Interviewer: Trp74 is a large aromatic side chain on a helix of the target, an ATP-binding protein from Candidatus Woesearchaeota. What meets it in the starting nanobody?
The target sequence is: METLHQKSPSKMEIFTAIQVCYELNEDNRKREFAGLIGAMKRLRLTKGIILTYDQEDELKIGGKPVVIKPVWKWLVECSHNQ
The starting binder sequence is: QVQLQESGGGLVQAGGSLRVSCAASGRRVDTLVSAWFRQAPGKEREFLAAMFGDGRVLYGDSVRGRFTISRDYAKNSVDLQLDGLRPEDTAVYYCAALVRPRDGPPPKPSLYWGQGTQVTVSS

Modelled complex:
């Protein structure tokens, strides 16, 4: 029987590297992006997401899409795909 | 490993109040992003409120002004105070927690859900 509270993310999320960074700023952008891109290369993932309080953006880094998204929006999306 | 246990649901008359609690084990609540959702029969799960590790909060539009999210460090819980309850607030209330990876870039964040607590509001 399905249990929503411990179920793995959807199949599409398997192809995405996800970093949790509450706030991107001048002090941490380089580190957070480098970490995400490094994981994407190591795991051969084609997309990246950075979860934040309320920052929102869409970027391409090294030709790969990276989405900056508020955590609450991502959680809503996850709950609807259950 | 994080486990979430909701409590505090029950039956209440319209206009009443309840406090639902989401106790976490395995991690301190100030290291999580915690959120409350609810789901009424036949409806989609609805976002209610979230609290970040540093204490910032966000509320869903449908509950603005009636529900308040807070933390209880002694219980290691994130609580949702439900005021001004109406029959249409009847639902199973779920908590969720998102664990931020500590080391190494980047493991996927782990998303955990509780099993839910029933809130029933009678007319």
């Amino acid at each position: 029987m399905e249990t929503l509270h411990q179920k793995s993310p959807s199949k599409m999320e398997i192809f995405t590297a996800i970093q949790v960074c509450y706030e991107l700023n001048e002090d941490n952008r380089k580190r957070e992006f480098a970490g995400l891109i490094g994981a994407m290369k190591r795991l051969r993932l084609t997309k990246g997401i950075i979860l934040t309080y309320d920052q929102e953006d869409e970027l391409k880094i090294g030709g790969k899409p990276v989405v900056i998204k508020p955590v609450w929006k991502w959680l809503v999306e996850c709950s609807h795909n259950q | 490993q994080v486990q979430l246990q909701e409590s505090g649901g029950g039956l209440v008359q319209a206009g009443g109040s309840l406090r639902v609690s989401c106790a976490a084990s395995g991690r301190r609540v100030d290291t999580l992003v915690s959120a409350w959702f609810r789901q009424a029969p036949g409806k989609e799960r609805e976002f209610l409120a979230a609290m970040f590790g540093d204490g910032r909060v966000l509320y869903g539009d449908s509950v603005r002004g009636r529900f308040t999210i807070s933390r209880d460090y002694a219980k290691n819980s994130v609580d949702l105070q439900l005021d001004g309850l109406r029959p249409e607030d009847t639902a199973v209330y779920y908590c969720a927690a998102l664990v931020r990876p500590r080391d190494g870039p980047p493991p996927k964040p782990s998303l955990y859900w509780g099993q839910g607590t029933q809130v029933t509001v009678s007319s």

Designer: The binder's Leu98, in CDR3, packs against it. Nearby, the binder's Leu111 covers the target's Leu75 and Cys78, while Val33 and Phe52, from CDR1 and CDR2, reach the target's Tyr22. Both chains are numbered straight through, without an antibody scheme. The structures and the binding outcomes alike are computed from models of the complex, not measured.

Interviewer: The first design has three edits: alanine in place of Leu32 in CDR1, histidine in place of Arg56 in CDR2, and glycine in place of Pro107 in CDR3. How does it fare?

Designer: It is a far better predicted binder than the start, and becomes the working design. Arg56 makes a salt bridge with the target's Glu23 and packs on Tyr53; His56 packs on Tyr22 instead. Ala32 settles on Val20, and Gly107 forms a backbone-to-backbone hydrogen bond with Ile18. The binder also shifts on the target, and Phe52 gains Val20 and Thr52. A plausible reason is the greater nonpolar contact, but the three edits can't be separated.

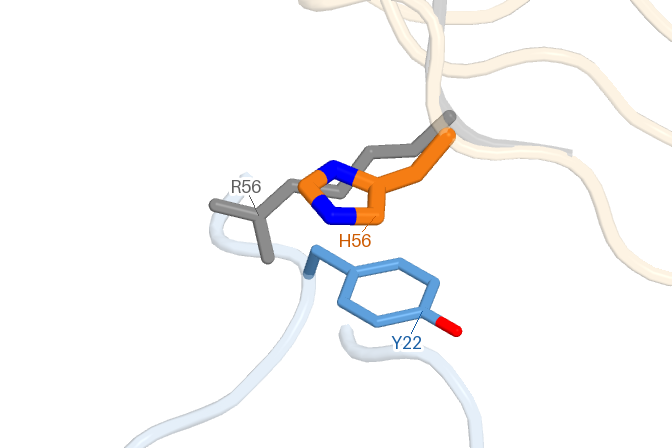
Histidine in place of Arg56, near the target's Tyr22; the old side chain is gray, the new one orange and the target blue. Here and below, any dashes link polar atoms that lie close in one sampled model; the description keeps to bonds found in a majority of the models.

Interviewer: Next, leucine in place of Ala35 in CDR1, with tyrosine in place of Leu98. Does more bulk help?

Designer: Predicted affinity is far lower, so the working design stays. Ala35 makes only slight contact with the target's Leu75, whereas Leu98 packs on Trp74. With both edits, the model gives no reliable placement, so the new contacts can't be read. Perhaps the larger side chains don't fit, though the pair doesn't show which one matters.

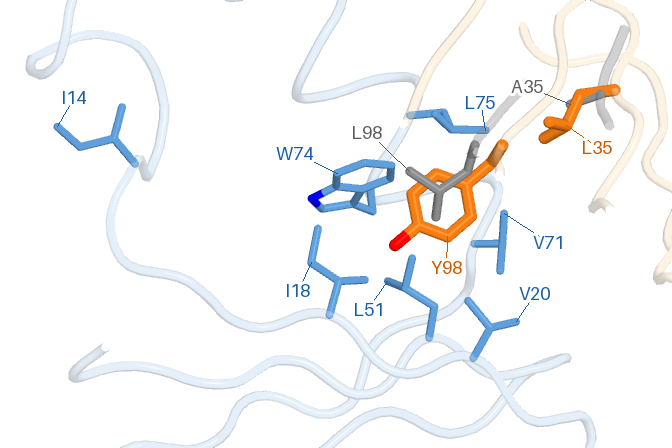
Tyrosine in place of Leu98 and leucine in place of Ala35, with the target's Val71, Trp74 and Leu75 among the residues drawn.

Interviewer: What about tyrosine in place of His56, together with glutamine in place of Leu98?

Designer: This is a far poorer predicted binder, and it is set aside. In the working design, His56 packs on the target's Tyr22 and Leu98 on Trp74. Again the complex can't be modelled with confidence. Glutamine is polar, which may suit the greasy surroundings of Trp74 badly, but tyrosine at 56 could share the blame.

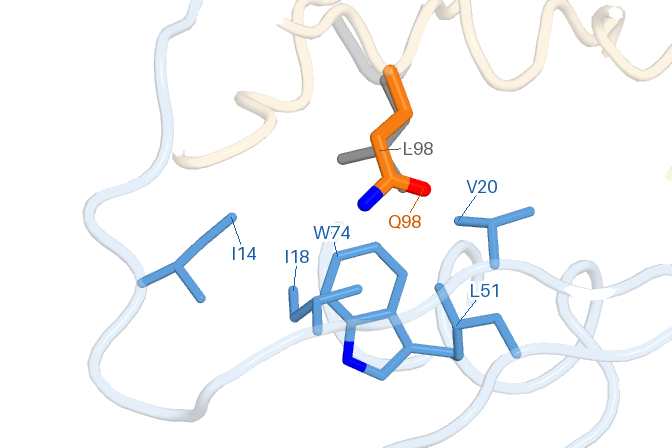
Glutamine in place of Leu98, with the target's Ile18, Val20 and Trp74 among the residues drawn.

Interviewer: Then alanine in place of Leu98, and asparagine in place of Gly107?

Designer: Together they are predicted to be very harmful, and neither is kept. Asn107 actually adds contacts: it keeps the backbone pairing with the target's Ile18, and its side chain hydrogen-bonds to Ile18's backbone and to Gln19, and packs on Ala39. Ala98, however, scarcely reaches Trp74. The likelier cause is that lost nonpolar contact, since alanine is much smaller than leucine.

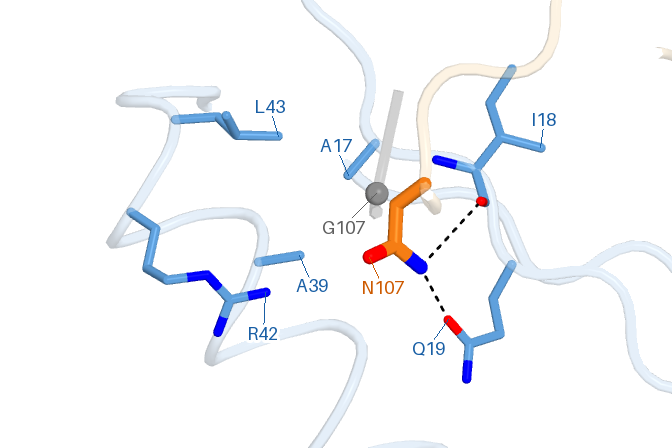
Asparagine in place of Gly107, with the target's Ile18, Gln19 and Ala39 among the residues drawn.

Interviewer: The next design edits three CDR3 positions: isoleucine in place of Lys108, phenylalanine in place of Leu111 and alanine in place of Tyr112.

Designer: Predicted affinity drops a long way, and the working design is unchanged. Lys108 packs on the target's Leu43 and Tyr112 on Lys11; their replacements hold no lasting contact. Phe111 keeps Trp74, Leu75 and Cys78 but loses Met12, including a backbone hydrogen bond. The binder also shifts. Lost contact at three places may explain the fall, without singling out any edit.

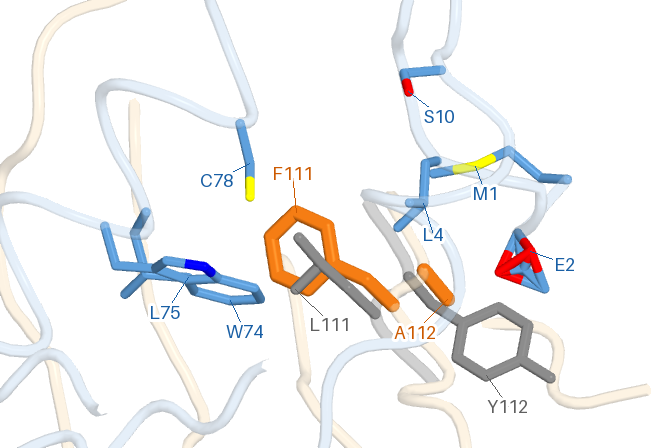
Phenylalanine in place of Leu111 and alanine in place of Tyr112, with the target's Trp74, Leu75 and Cys78 among the residues drawn.

Interviewer: Serine in place of Val33, with glutamine in place of Tyr112?

Designer: A far poorer predicted binder, so both edits are dropped. Val33 sits on the target's Val20 and Val71, and Tyr112 on Lys11. No trustworthy arrangement emerges with the replacements. Serine is smaller and more polar than valine, a probable handicap between two valines, but glutamine's share is unknown.

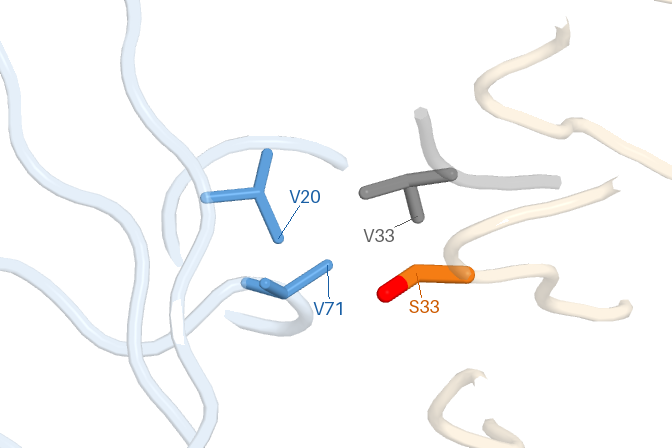
Serine in place of Val33, beside the target's Val20 and Val71.

Interviewer: And valine in place of Leu111, with arginine in place of Tyr112?

Designer: These are predicted to be strongly harmful as a pair, and the working design stands. Val111 still touches the target's Trp74 and Leu75, but gives up Cys78, Met12 and the backbone hydrogen bond to Met12. Arg112 finds no stable partner where Tyr112 packs on Lys11. Arginine and lysine are both positively charged, so repulsion may contribute alongside the shorter side chain at 111.

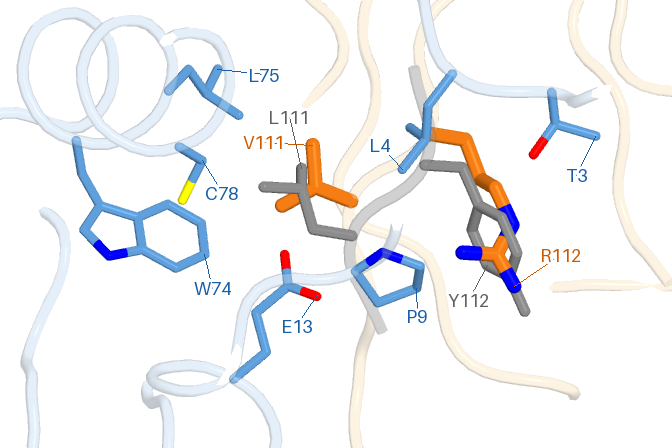
Valine in place of Leu111 and arginine in place of Tyr112, with the target's Trp74, Leu75 and Cys78 among the residues drawn.

Interviewer: Now proline in place of Ala32, and alanine in place of Gly107.

Designer: This one is a better predicted binder, and becomes the working design. Pro32 packs on the target's Val20, as Ala32 does. Ala107 loses the backbone pairing with Ile18 and only grazes Leu43. Elsewhere, Leu98 adds Ile18 to its contacts, and Lys108 gains Glu13 and Phe15. Those gains may outweigh the lost hydrogen bond, but neither edit can claim them alone.

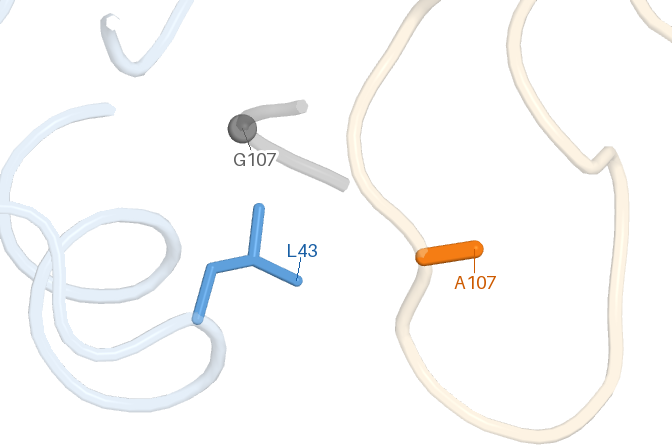
Alanine in place of Gly107, near the target's Leu43.

Interviewer: Methionine in place of Val33, with tryptophan in place of Val57 in CDR2?

Designer: Predicted affinity is lower, though not drastically, and the edits are not carried forward. Met33 keeps the target's Val20 and Val71 and adds Leu75. Trp57 merely brushes Tyr22 and Tyr53, little more than Val57 does. Meanwhile Phe52 loses Tyr53, Lys108 loses Glu13, and Pro109 loses a backbone hydrogen bond with Ile14. The extra bulk may cost more around it than it gains.

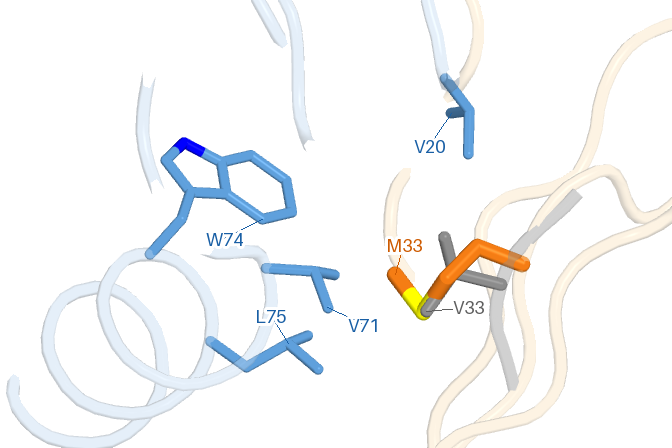
Methionine in place of Val33, with the target's Val20, Val71, Trp74 and Leu75.

Interviewer: What happens with leucine in place of His56 and tyrosine in place of Leu111?

Designer: The result is a far poorer predicted binder, and the working design is retained. His56 packs on the target's Tyr22; Leu111 covers Leu75 and Cys78 and pairs with Met12 through the backbone. The edited complex has no dependable model. Tyrosine may be too large or too polar for Leu111's place, but the change at 56 clouds the matter.

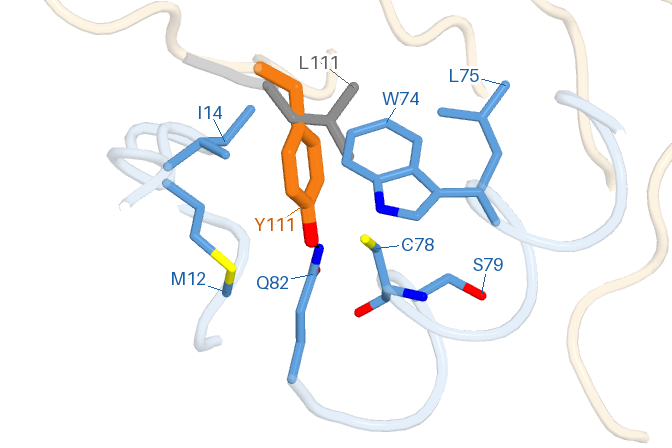
Tyrosine in place of Leu111, with the target's Met12, Leu75 and Cys78 among the residues drawn.

Interviewer: Glycine in place of Ala107 again, now with tyrosine in place of Pro109?

Designer: Predicted affinity is higher, and this becomes the working design. Gly107 regains its backbone hydrogen bond with the target's Ile18. Tyr109 still packs on Ile18, though position 109 gives up its backbone bond with Ile14. Lys108 now forms a salt bridge with Glu13 and packs on Leu43, which Pro105 also reaches. The opposite charges of lysine and glutamate offer a reasonable explanation, with credit shared between the edits.

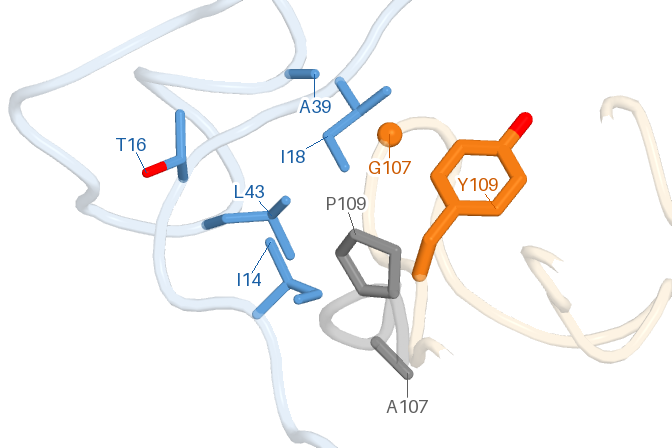
Tyrosine in place of Pro109 and glycine in place of Ala107, with the target's Ile14, Ile18 and Leu43 among the residues drawn.

Interviewer: Arginine in place of Val33, leucine in place of Phe52 and isoleucine in place of Leu98?

Designer: Together they are predicted to be very harmful, and none is kept. All three positions face nonpolar target residues: Val33 meets Val20 and Val71, Phe52 spans Val20 to Val71 by way of Tyr22, Thr52 and Tyr53, and Leu98 touches Ile18 and Trp74. The model can't settle on a pose. A charged arginine between valines is the obvious suspect, but not a proven one.

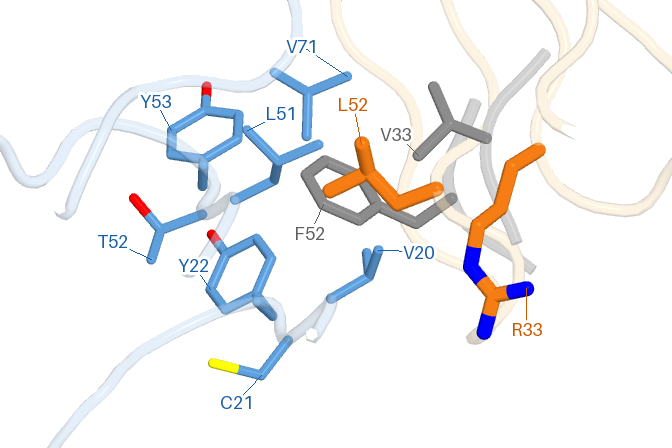
Leucine in place of Phe52 and arginine in place of Val33, with the target's Val20, Tyr22, Tyr53 and Val71 among the residues drawn.

Interviewer: A milder set at two of those positions: isoleucine in place of Val33 and phenylalanine in place of Leu98, plus arginine in place of Tyr109.

Designer: It is still a far poorer predicted binder, and the working design holds. Ile33 adds the target's Leu75 and Phe98 adds Val20. Arg109 hydrogen-bonds to the backbone of Ile18 and regains the backbone pairing with Ile14. Yet Gly107 loses its bond with Ile18, and Pro105 and Lys108 both leave Leu43. Larger side chains may disturb the neighboring loop, though the contacts don't say which edit does so.

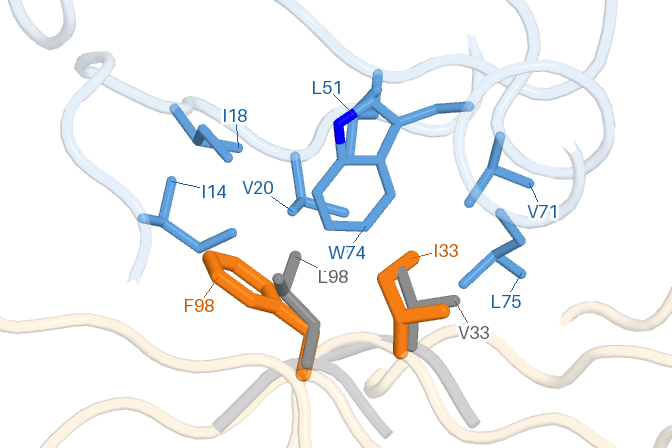
Phenylalanine in place of Leu98 and isoleucine in place of Val33, with the target's Ile18, Val20, Trp74 and Leu75 among the residues drawn.

Interviewer: Leucine in place of Phe52, isoleucine in place of Ser110 and glycine in place of Tyr112?

Designer: Predicted affinity falls steeply, so these edits go no further. Leu52 loses the target's Thr52 and Tyr53. Ile110 still packs on Lys11 but can't keep Ser110's hydrogen bond to Glu13, and Gly112 hardly meets Lys11. Gly107's bond with Ile18 disappears too. Smaller or nonpolar replacements plausibly weaken several contacts at once.

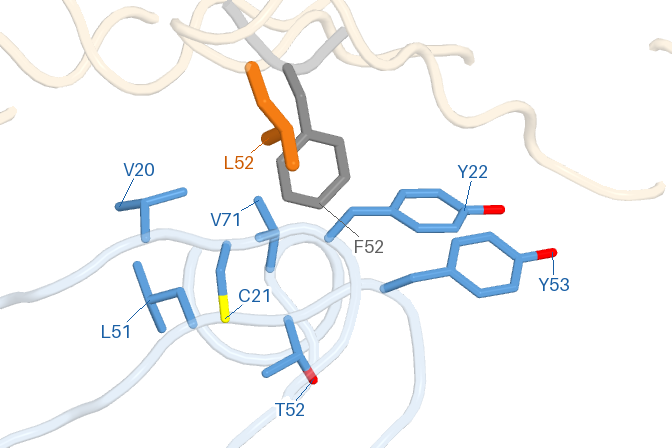
Leucine in place of Phe52, with the target's Val20, Tyr22, Thr52 and Tyr53 among the residues drawn.

Interviewer: Leucine in place of Phe52 again, this time with phenylalanine in place of Val57?

Designer: The pair makes a poorer predicted binder, by a moderate margin, and the working design remains. Leu52 keeps the target's Tyr22 and Val71 but loses Val20, Thr52 and Tyr53. Phe57 gains nothing firm, touching Tyr53 as lightly as Val57 does. Leucine's smaller, non-aromatic side chain probably covers less here.

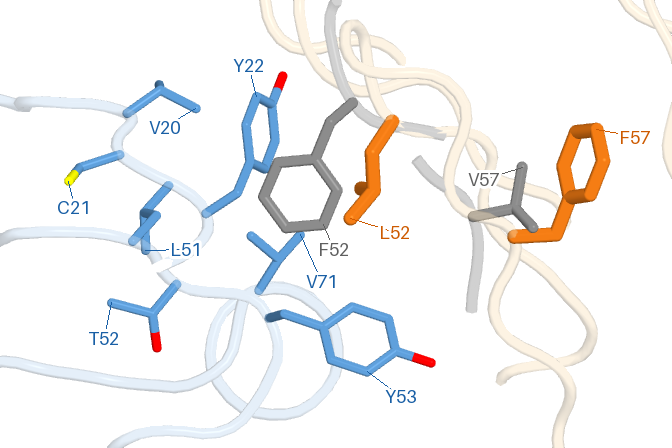
Leucine in place of Phe52 and phenylalanine in place of Val57, with the target's Tyr22, Tyr53 and Val71 among the residues drawn.

Interviewer: And leucine in place of Phe52 with tyrosine in place of Leu111?

Designer: Predicted affinity is far lower, and neither edit is adopted. Tyr111 retains every contact Leu111 has with the target's Met12, Leu75 and Cys78. Leu52 loses Thr52 and Tyr53, while framework residues Trp113 and Gln115 lose Ser79, Lys7 and Ser8. Those losses may matter, but the contacts don't fully explain so large a drop.

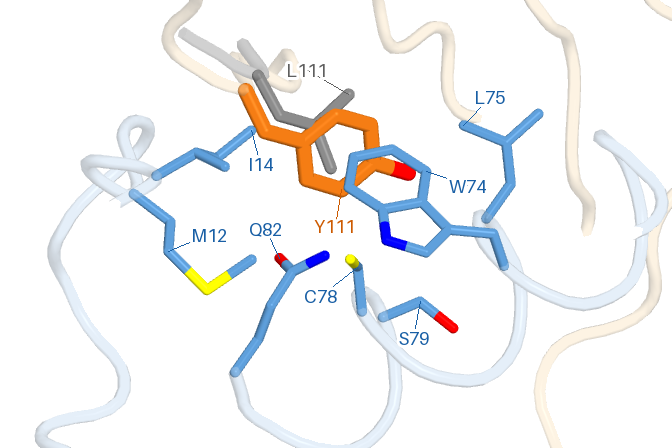
Tyrosine in place of Leu111, with the target's Met12, Leu75, Cys78 and Ser79 among the residues drawn.

Interviewer: Which design finishes as the best, then?

Designer: The one carrying Pro32, His56, Gly107 and Tyr109, which is a far better predicted binder than the start. Whether it binds in reality is unknown.
The final binder sequence is: QVQLQESGGGLVQAGGSLRVSCAASGRRVDTPVSAWFRQAPGKEREFLAAMFGDGHVLYGDSVRGRFTISRDYAKNSVDLQLDGLRPEDTAVYYCAALVRPRDGPPGKYSLYWGQGTQVTVSS

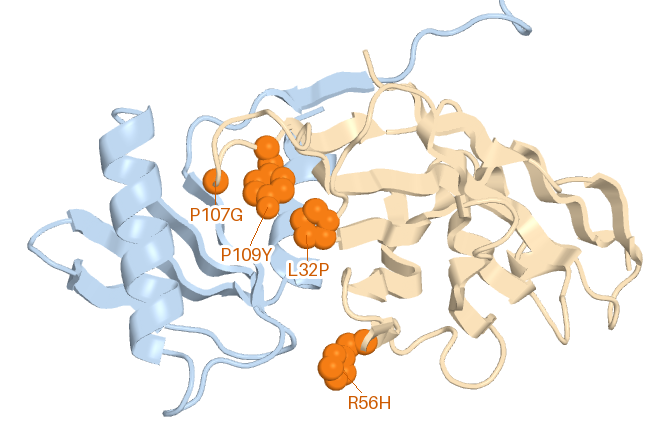
The whole final complex, with the target pale blue, the binder pale orange and the side chains that differ from the start shown as orange spheres.

Interviewer: What does this target want from a binder?

Designer: The predictions favor a nonpolar core. Leu98 lies on the target's Ile18 and Trp74, Leu111 on Met12, Leu75 and Cys78, Val33 on Val20 and Val71, and Phe52 across Val20, Tyr22 and Tyr53. Every replacement tried at these four positions, even a nonpolar one, appears in a poorer predicted binder, though always beside another edit. Keeping leucine, leucine, valine and phenylalanine is the cautious choice.

Around that core, the predictions favor Lys108 facing Glu13, Ser110 hydrogen-bonded to Glu13, and Tyr112 packed on Lys11. At 107, a small residue seems to serve: both glycine and alanine appear in improved designs. Tyrosine at 109 and histidine at 56 belong to the best design, but neither is tested alone.

What to avoid, on this evidence, is polar or charged side chains in the core, arginine beside Lys11, and extra bulk at 57, which finds no firm contact. More contacts alone are no guarantee: asparagine at 107 adds several, in a design that is predicted to bind far less well.